Target, a predicted peroxiredoxin from Hyphomicrobiales: MHFAISATYGPTDPTRAMLPFIFATSAVQSGDSVTLMLFADAVFTAIEGVGAKLVPVGPPNRYEEIAAHPNVTLMVCKPCVEARGLAASALDKRVKLAGMNEFHAAAKQPDSRVVNF

Starting nanobody, numbered sequentially along the chain: QVQLQESGGGLVQAGGSLRLSCAASGHVRALNKVGWFRQAPGKEREFVGAINLLSGGTSYADSVKDRFTISRDNAKNTVYLEMNNLKPEDTAVYYCAAGRDYDEDLSDESNVDYWGQGTQVTVSS

Backbone model:
Amino acid sequence: MHFAISATYGPTDPTRAMLPFIFATSAVQSGDSVTLMLFADAVFTAIEGVGAKLVPVGPPNRYEEIAAHPNVTLMVCKPCVEARGLAASALDKRVKLAGMNEFHAAAKQPDSRVVNF
Amino acid sequence: QVQLQESGGGLVQAGGSLRLSCAASGHVRALNKVGWFRQAPGKEREFVGAINLLSGGTSYADSVKDRFTISRDNAKNTVYLEMNNLKPEDTAVYYCAAGRDYDEDLSDESNVDYWGQGTQVTVSS
Repeated sequence: MHFAISATYGPTDPTRAMLPFIFATSAVQSGDSVTLMLFADAVFTAIEGVGAKLVPVGPPNRYEEIAAHPNVTLMVCKPCVEARGLAASALDKRVKLAGMNEFHAAAKQPDSRVVNF
Repeated sequence: QVQLQESGGGLVQAGGSLRLSCAASGHVRALNKVGWFRQAPGKEREFVGAINLLSGGTSYADSVKDRFTISRDNAKNTVYLEMNNLKPEDTAVYYCAAGRDYDEDLSDESNVDYWGQGTQVTVSS
């Protein structure tokens, strides 16, 4: 099964920022594949060195595990990155710069489920 | 990181055909586009063509249009350059190139995030 996950919360709410990564962990541990798209302020989580250092209240930090996972496609919204003045070179090298069409294609796959955070 | 490995280069007579392969390994899910550049001796490296890994859409330099075809095998993380009706002018080192950006054109080298080592193609008259 494939999960298309959207995320909108960034580092100013570290617990909400981490929840999509916690869901993705459960998915890959169950043998599923994941597309995780970071929209809006969630793109800040993908700045090199930022996601791994979040301190959520309650859940563990799963950023590195998910960003490195072979069954995960980690996407950042390129228009969102540009609107926030971020250079692509400042982002984690493992991210794919993508738009809504790329997320829509992932969500549209047979046996895909969409989860929004 | 992503590693790109070209293969299939060699010597071929004018009018012949050759197929190059570019195998991607490592964190390949970060890639949006894969393409080919070439560099003849004493010349600047030039764009040959590219494929969008999601849509399958292709683009080509005018000099190779209708003679070269790019295709993909996503299960093998491999992109192919099929070169037909080869000319001595096609003699060059061919480089695989890949980009992470869905929107940026690979014909601009500044948009290339990863390069292969290159494979020599020599077309004899």

All structures and binding effects described here were predicted by computation, and none was measured in an experiment.

## Trial 1: Position 103

Changing aspartate 103 to phenylalanine in the binder's CDR3 lowered predicted affinity, so the starting design remained the baseline. The substitution traded a small acidic side chain for an aromatic ring. Neither design could be placed reliably on the target, which left no contacts to explain the difference.

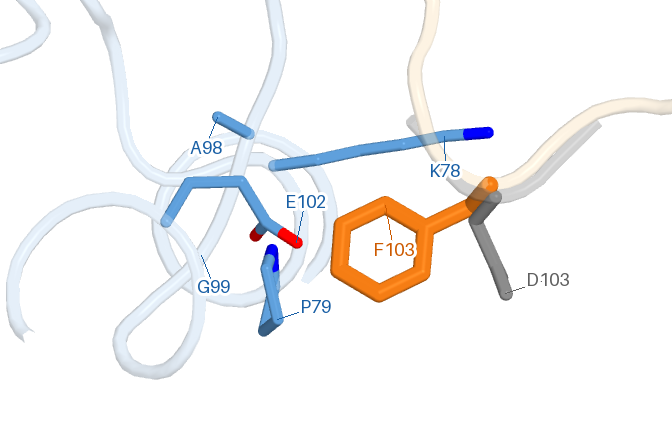
Aspartate 103 to phenylalanine near target Lys78, Pro79 and Ala98, with the old side chain in gray, the new one in orange and target residues in blue. Each close-up shows one of several predicted models, with close polar atoms joined by dashes; the description keeps to bonds found in a majority of the models.

## Trial 2: Position 29

With arginine 29 to asparagine in CDR1, predicted affinity rose, and the variant became the baseline. The binder now had a defined position on the target. Asn29 hydrogen-bonded to the backbone of target Pro70 and Val72 and rested against Thr73, where a loop runs into a strand. A short, neutral amide can pair with exposed backbone at close range, and it probably suited this spot better than a long, flexible cation.

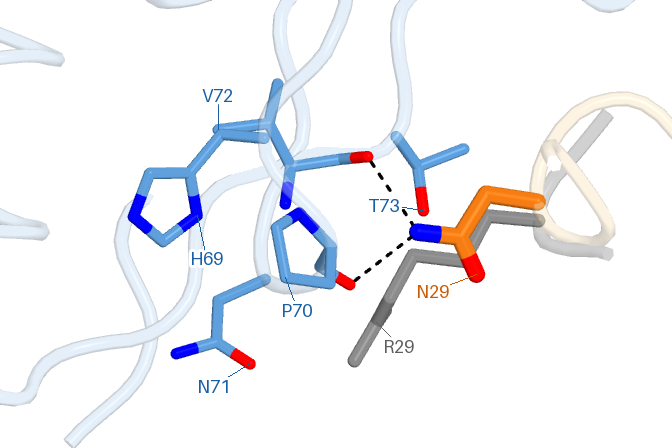
Arginine 29 to asparagine beside target Pro70, Val72 and Thr73.

## Trial 3: Position 102

The variant carrying tyrosine 102 to threonine in CDR3 scored below the baseline and was dropped. The tyrosine had lain against target Lys78, Ala98, Gly99 and Glu102, with its main chain hydrogen-bonded to that of Leu97. Threonine kept that bond and added another to the backbone of target Leu97, but traded contact with Lys78 and Gly99 for Lys96.

Elsewhere, binder Asn32 lost its hold on target Lys96 and Leu97, and binder Leu54 parted from target Glu102. In this setting, the added hydrogen bond apparently did not repay the loss of the ring and the disturbance to neighboring loops.

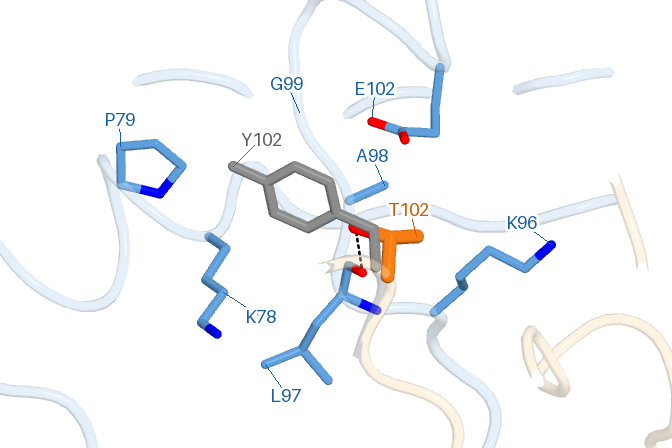
Tyrosine 102 to threonine with target Lys78, Lys96, Leu97, Ala98 and Glu102.

## Trial 4: Positions 31, 102 and 103

Leucine 31 to phenylalanine, tyrosine 102 to glutamate and aspartate 103 to serine together caused a large fall in predicted affinity, and none was kept. The variant had no dependable binding position. In the baseline, the main chain of binder Leu31 had hydrogen-bonded to target Lys96, while binder Asp103 only grazed target Lys78. Replacing the tyrosine with an acid near the target's own Glu102 may have caused repulsion, but the loss could not be assigned to any one substitution.

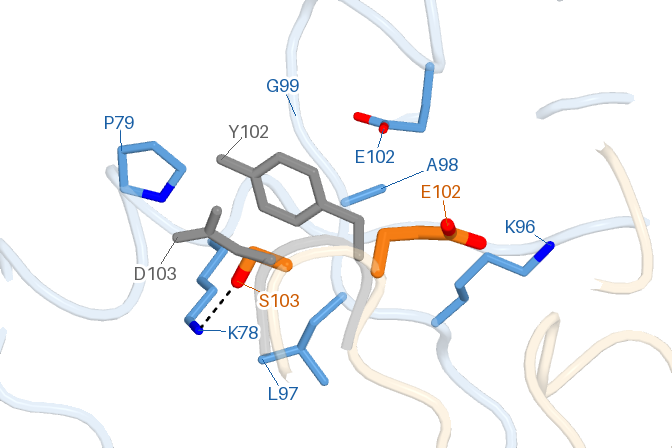
Tyrosine 102 to glutamate and aspartate 103 to serine near target Lys78, Leu97, Ala98 and Glu102.

## Trial 5: Position 54

Leucine 54 to glutamate in CDR2 left predicted affinity about the same, and the baseline stood. The leucine had leaned on target Glu102 and Ala105, whereas the glutamate found no lasting partner. Binder Asn32 again lost its contacts with target Lys96 and Leu97. Since these losses cost little, neither Leu54 nor Asn32 seemed to be a major anchor for the binder.

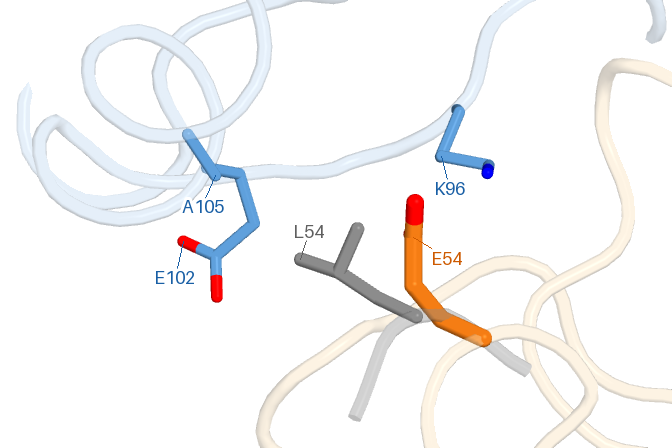
Leucine 54 to glutamate near target Lys96, Glu102 and Ala105.

## Trial 6: Position 100

Predicted affinity fell sharply with arginine 100 to tyrosine in CDR3, and the arginine stayed. It had hydrogen-bonded to the backbone of target Ala88, Asp92 and Val95, lain along Lys93 and Leu97, and paired its own main chain with that of Leu97. With tyrosine, no reliable complex was modelled. Arginine's guanidinium group can donate hydrogen bonds to several backbone carbonyls at once, an arrangement that a single hydroxyl presumably could not reproduce.

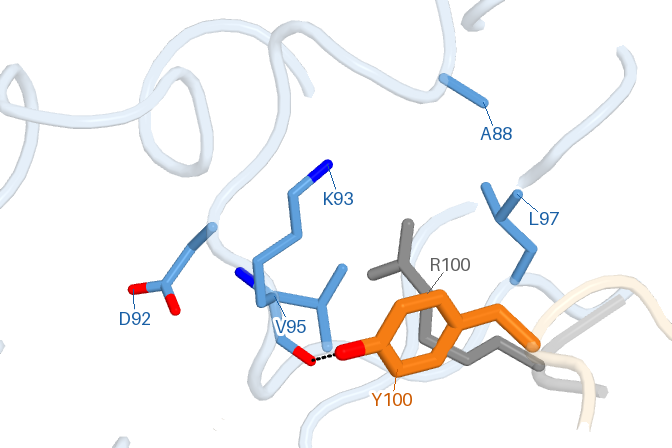
Arginine 100 to tyrosine among target Ala88, Asp92, Lys93, Val95 and Leu97.

## Trial 7: Position 103

Aspartate 103 to tyrosine scored below the baseline and was not carried forward. Where the aspartate had merely brushed target Lys78, the ring covered Lys78, Pro79, Ala98 and Gly99. However, binder Tyr102 lost contact with target Lys78, binder Asn29 with target Thr73, and binder Leu54 with target Ala105. The adjacent tyrosines may have competed for the same surface and shifted the binder, so that a local gain came at a wider cost.

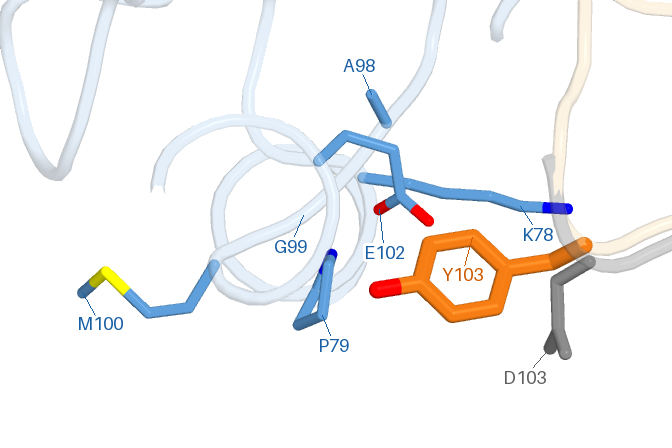
Aspartate 103 to tyrosine beside target Lys78, Pro79, Ala98 and Gly99.

## Trial 8: Position 100

Replacing arginine 100 with isoleucine brought a steep fall in predicted affinity and was rejected. Again, the binder could not be positioned with confidence. Isoleucine offers a hydrophobic surface, but its short, branched side chain cannot hydrogen-bond to the backbone of target Ala88, Asp92 or Val95. Together with the tyrosine result, this suggested that the site needed arginine's reach and hydrogen-bond donors.

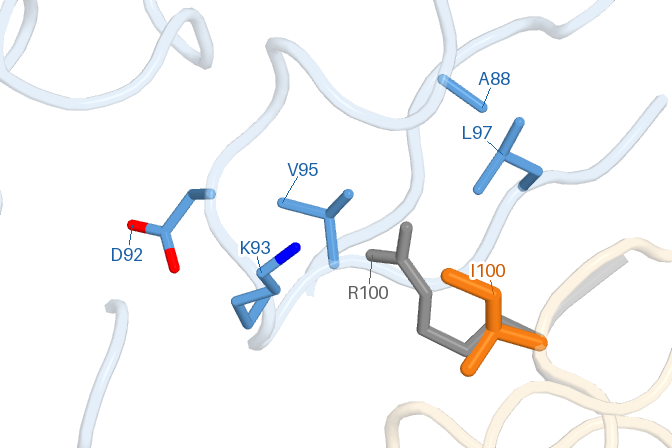
Arginine 100 to isoleucine, laid onto the earlier design's pose, with target Ala88, Asp92, Val95 and Leu97.

## Trial 9: Positions 31, 100 and 104

The combination of leucine 31 to glycine, arginine 100 to phenylalanine and glutamate 104 to aspartate scored far below the baseline and was discarded. No convincing complex remained. Phenylalanine lacked the arginine's donors, glycine could have loosened CDR1, and aspartate shortened the side chain that had formed a salt bridge with target Lys78. Losing the arginine might have been enough, given the earlier results, but the individual effects were not separated.

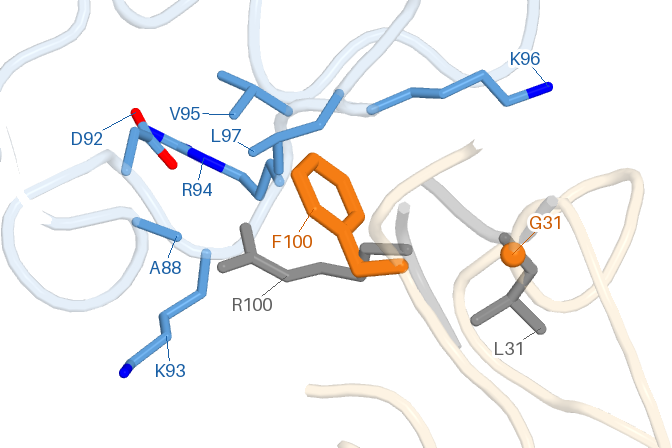
Arginine 100 to phenylalanine and leucine 31 to glycine, laid onto the earlier design's pose, near target Asp92, Val95, Lys96 and Leu97.

## Trial 10: Position 31

On its own, leucine 31 to serine greatly lowered predicted affinity, so the baseline was retained. The binder lost its defined placement. The contacts did not explain this, because Leu31 had bonded to target Lys96 through its main chain, which serine shares. The leucine side chain may have held CDR1 in shape, an idea consistent with the poor showing of the variants containing phenylalanine or glycine there.

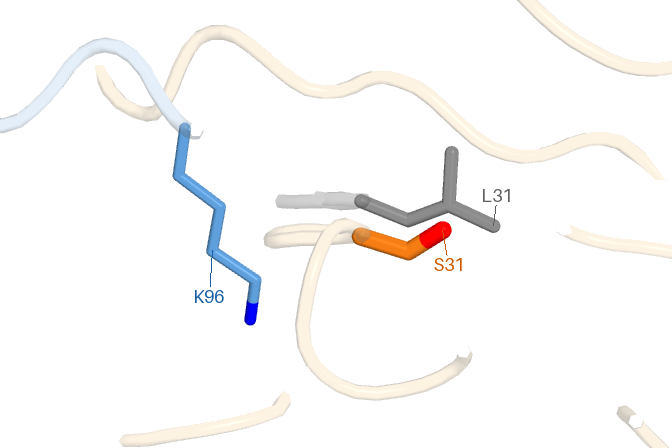
Leucine 31 to serine beside target Lys96.

## Trial 11: Positions 32, 54 and 102

Asparagine 32 to alanine, leucine 54 to glutamate and tyrosine 102 to threonine jointly raised predicted affinity by a large margin, and all three entered the baseline. Binder Ala32 stayed against target Lys96 but lacked the asparagine's hydrogen bond to the Leu97 backbone. Binder Glu54 touched target Glu102, though not Ala105. Binder Thr102 nestled against target Lys96, Ala98 and Glu102, keeping the main-chain pairing with Leu97 and adding a further bond to its backbone.

Separately, the threonine had been unfavorable and the glutamate neutral, and each had displaced the contacts of binder Asn32. A smaller residue at 32 may have made room for them, with threonine taking over the bond to target Leu97. Alanine was never tried alone, so the gain belonged to the combination.

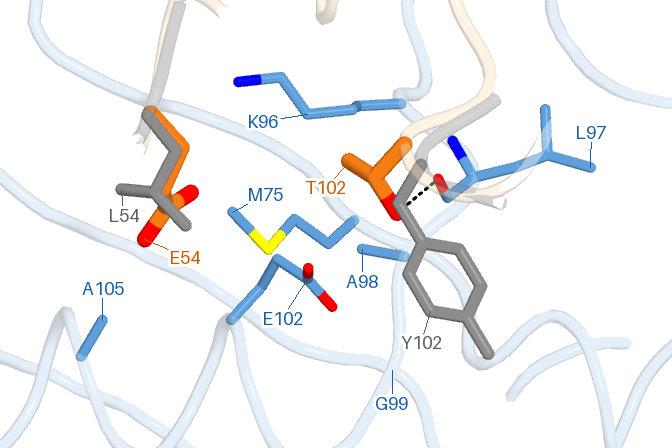
Tyrosine 102 to threonine and leucine 54 to glutamate with target Lys96, Leu97, Ala98 and Glu102.

## Trial 12: Position 103

Aspartate 103 to phenylalanine, made this time in the updated design, scored above the baseline and replaced it. The aspartate's marginal contact with target Lys78 gave way to a ring spread over Lys78, Pro79, Ala98 and Gly99. These small residues and the lysine's hydrocarbon stem offered a largely nonpolar surface.

Aromatic residues here had been unfavorable in trials 1 and 7, when the binder still carried Tyr102. The smaller Thr102 plausibly freed space for the ring, although the backgrounds also differed at other positions.

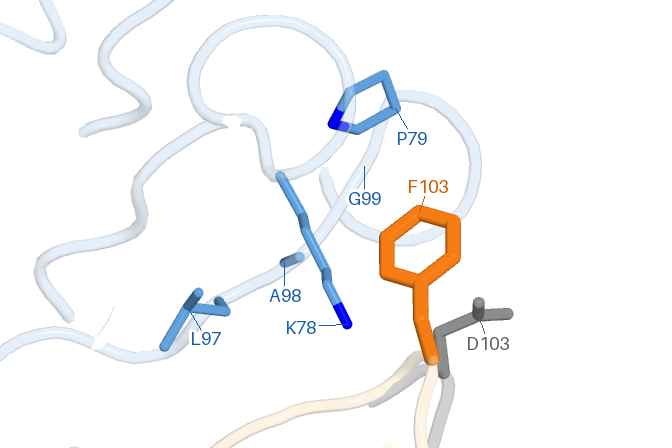
Aspartate 103 to phenylalanine with target Lys78, Pro79, Ala98 and Gly99.

## Trial 13: Positions 101, 104 and 114

Predicted affinity fell heavily when aspartate 101 to phenylalanine, glutamate 104 to aspartate and tyrosine 114 to serine were combined in CDR3, and the baseline was unchanged. The variant lacked a trustworthy binding position. Binder Asp101 and Glu104 had both formed salt bridges with target Lys78, while binder Tyr114 had only skimmed target Lys93. Removing one acid and shortening the other probably undermined the charge pairing, though no single cause was isolated.

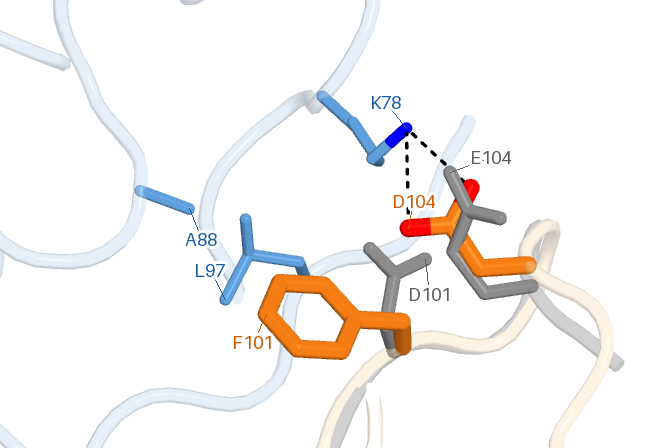
Aspartate 101 to phenylalanine and glutamate 104 to aspartate near target Lys78 and Leu97.

## Trial 14: Position 30

Alanine 30 to lysine in CDR1 scored far below the baseline and was set aside. Lysine preserved the alanine's contact with target Arg94 and even added a hydrogen bond to the backbone of Lys93, so the contacts did not account for the result. One possibility was that another positive charge was unwelcome near target Lys93, Arg94 and Lys96.

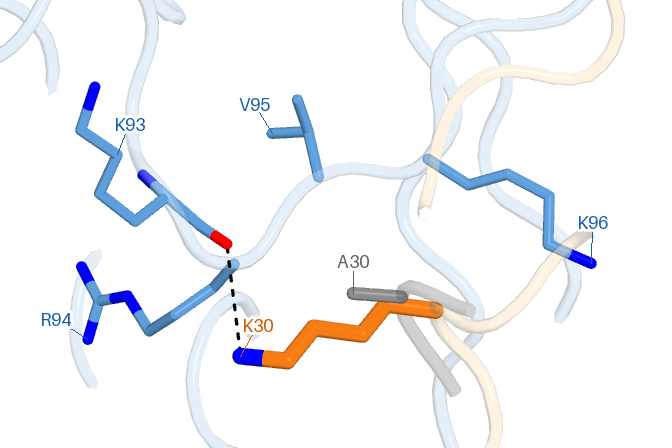
Alanine 30 to lysine beside target Lys93, Arg94 and Lys96.

## Trial 15: Position 101

With aspartate 101 to threonine, predicted affinity fell, and the aspartate was kept. Threonine still touched target Lys78 but lost the salt bridge and the contact with Leu97. Binder Thr102 also slipped away from target Lys96, and binder Glu104 came close to the like-charged target Glu82. The aspartate therefore seemed both to pair with the lysine and to help position CDR3.

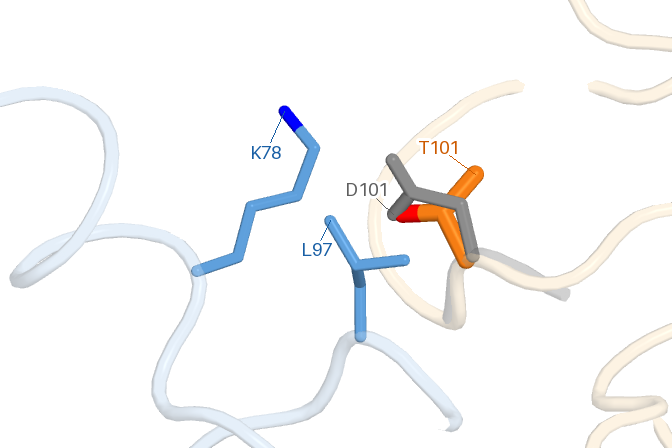
Aspartate 101 to threonine near target Lys78 and Leu97.

## The final design

The best design came from trial 12. It carried arginine 29 to asparagine, asparagine 32 to alanine, leucine 54 to glutamate, tyrosine 102 to threonine and aspartate 103 to phenylalanine. It scored far above the starting nanobody, and its interface was predicted with confidence.

Final sequence: QVQLQESGGGLVQAGGSLRLSCAASGHVNALAKVGWFRQAPGKEREFVGAINLESGGTSYADSVKDRFTISRDNAKNTVYLEMNNLKPEDTAVYYCAAGRDTFEDLSDESNVDYWGQGTQVTVSS

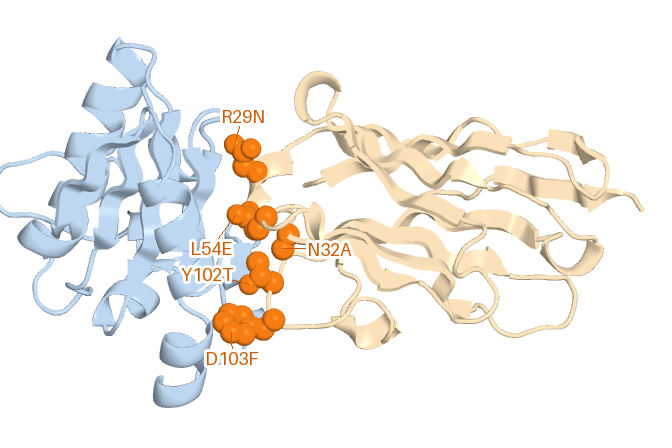
The whole final complex, with the target in pale blue, the binder in pale orange and side chains that differ from the start as orange spheres.

## What the target wanted from a binder

The predictions favored a CDR3 that paired with the target's backbone. Binder Arg100 hydrogen-bonded to the main chain of target Asp92, Lys93 and Val95 in the final design, and joined binder Thr102 in pairing with the strand at Leu97. Around target Lys78, the preferred arrangement was acids at binder positions 101 and 104, plus a phenylalanine at 103 that extended over target Pro79, Ala98 and Gly99.

In CDR1, the predictions favored a short amide at 29 for the backbone of target Pro70 and Val72, alanine at 30 against target Arg94, and leucine at 31. Binder His27 also lay against target Ala68 and Arg94. Binder Ala32 and Glu54, favored as a set with Thr102, both met target Lys96, the glutamate through a salt bridge in the final model.

The predictions argued against replacing binder Arg100 or Leu31, removing the charge at 101, placing lysine at 30, or putting aromatic rings at both 102 and 103.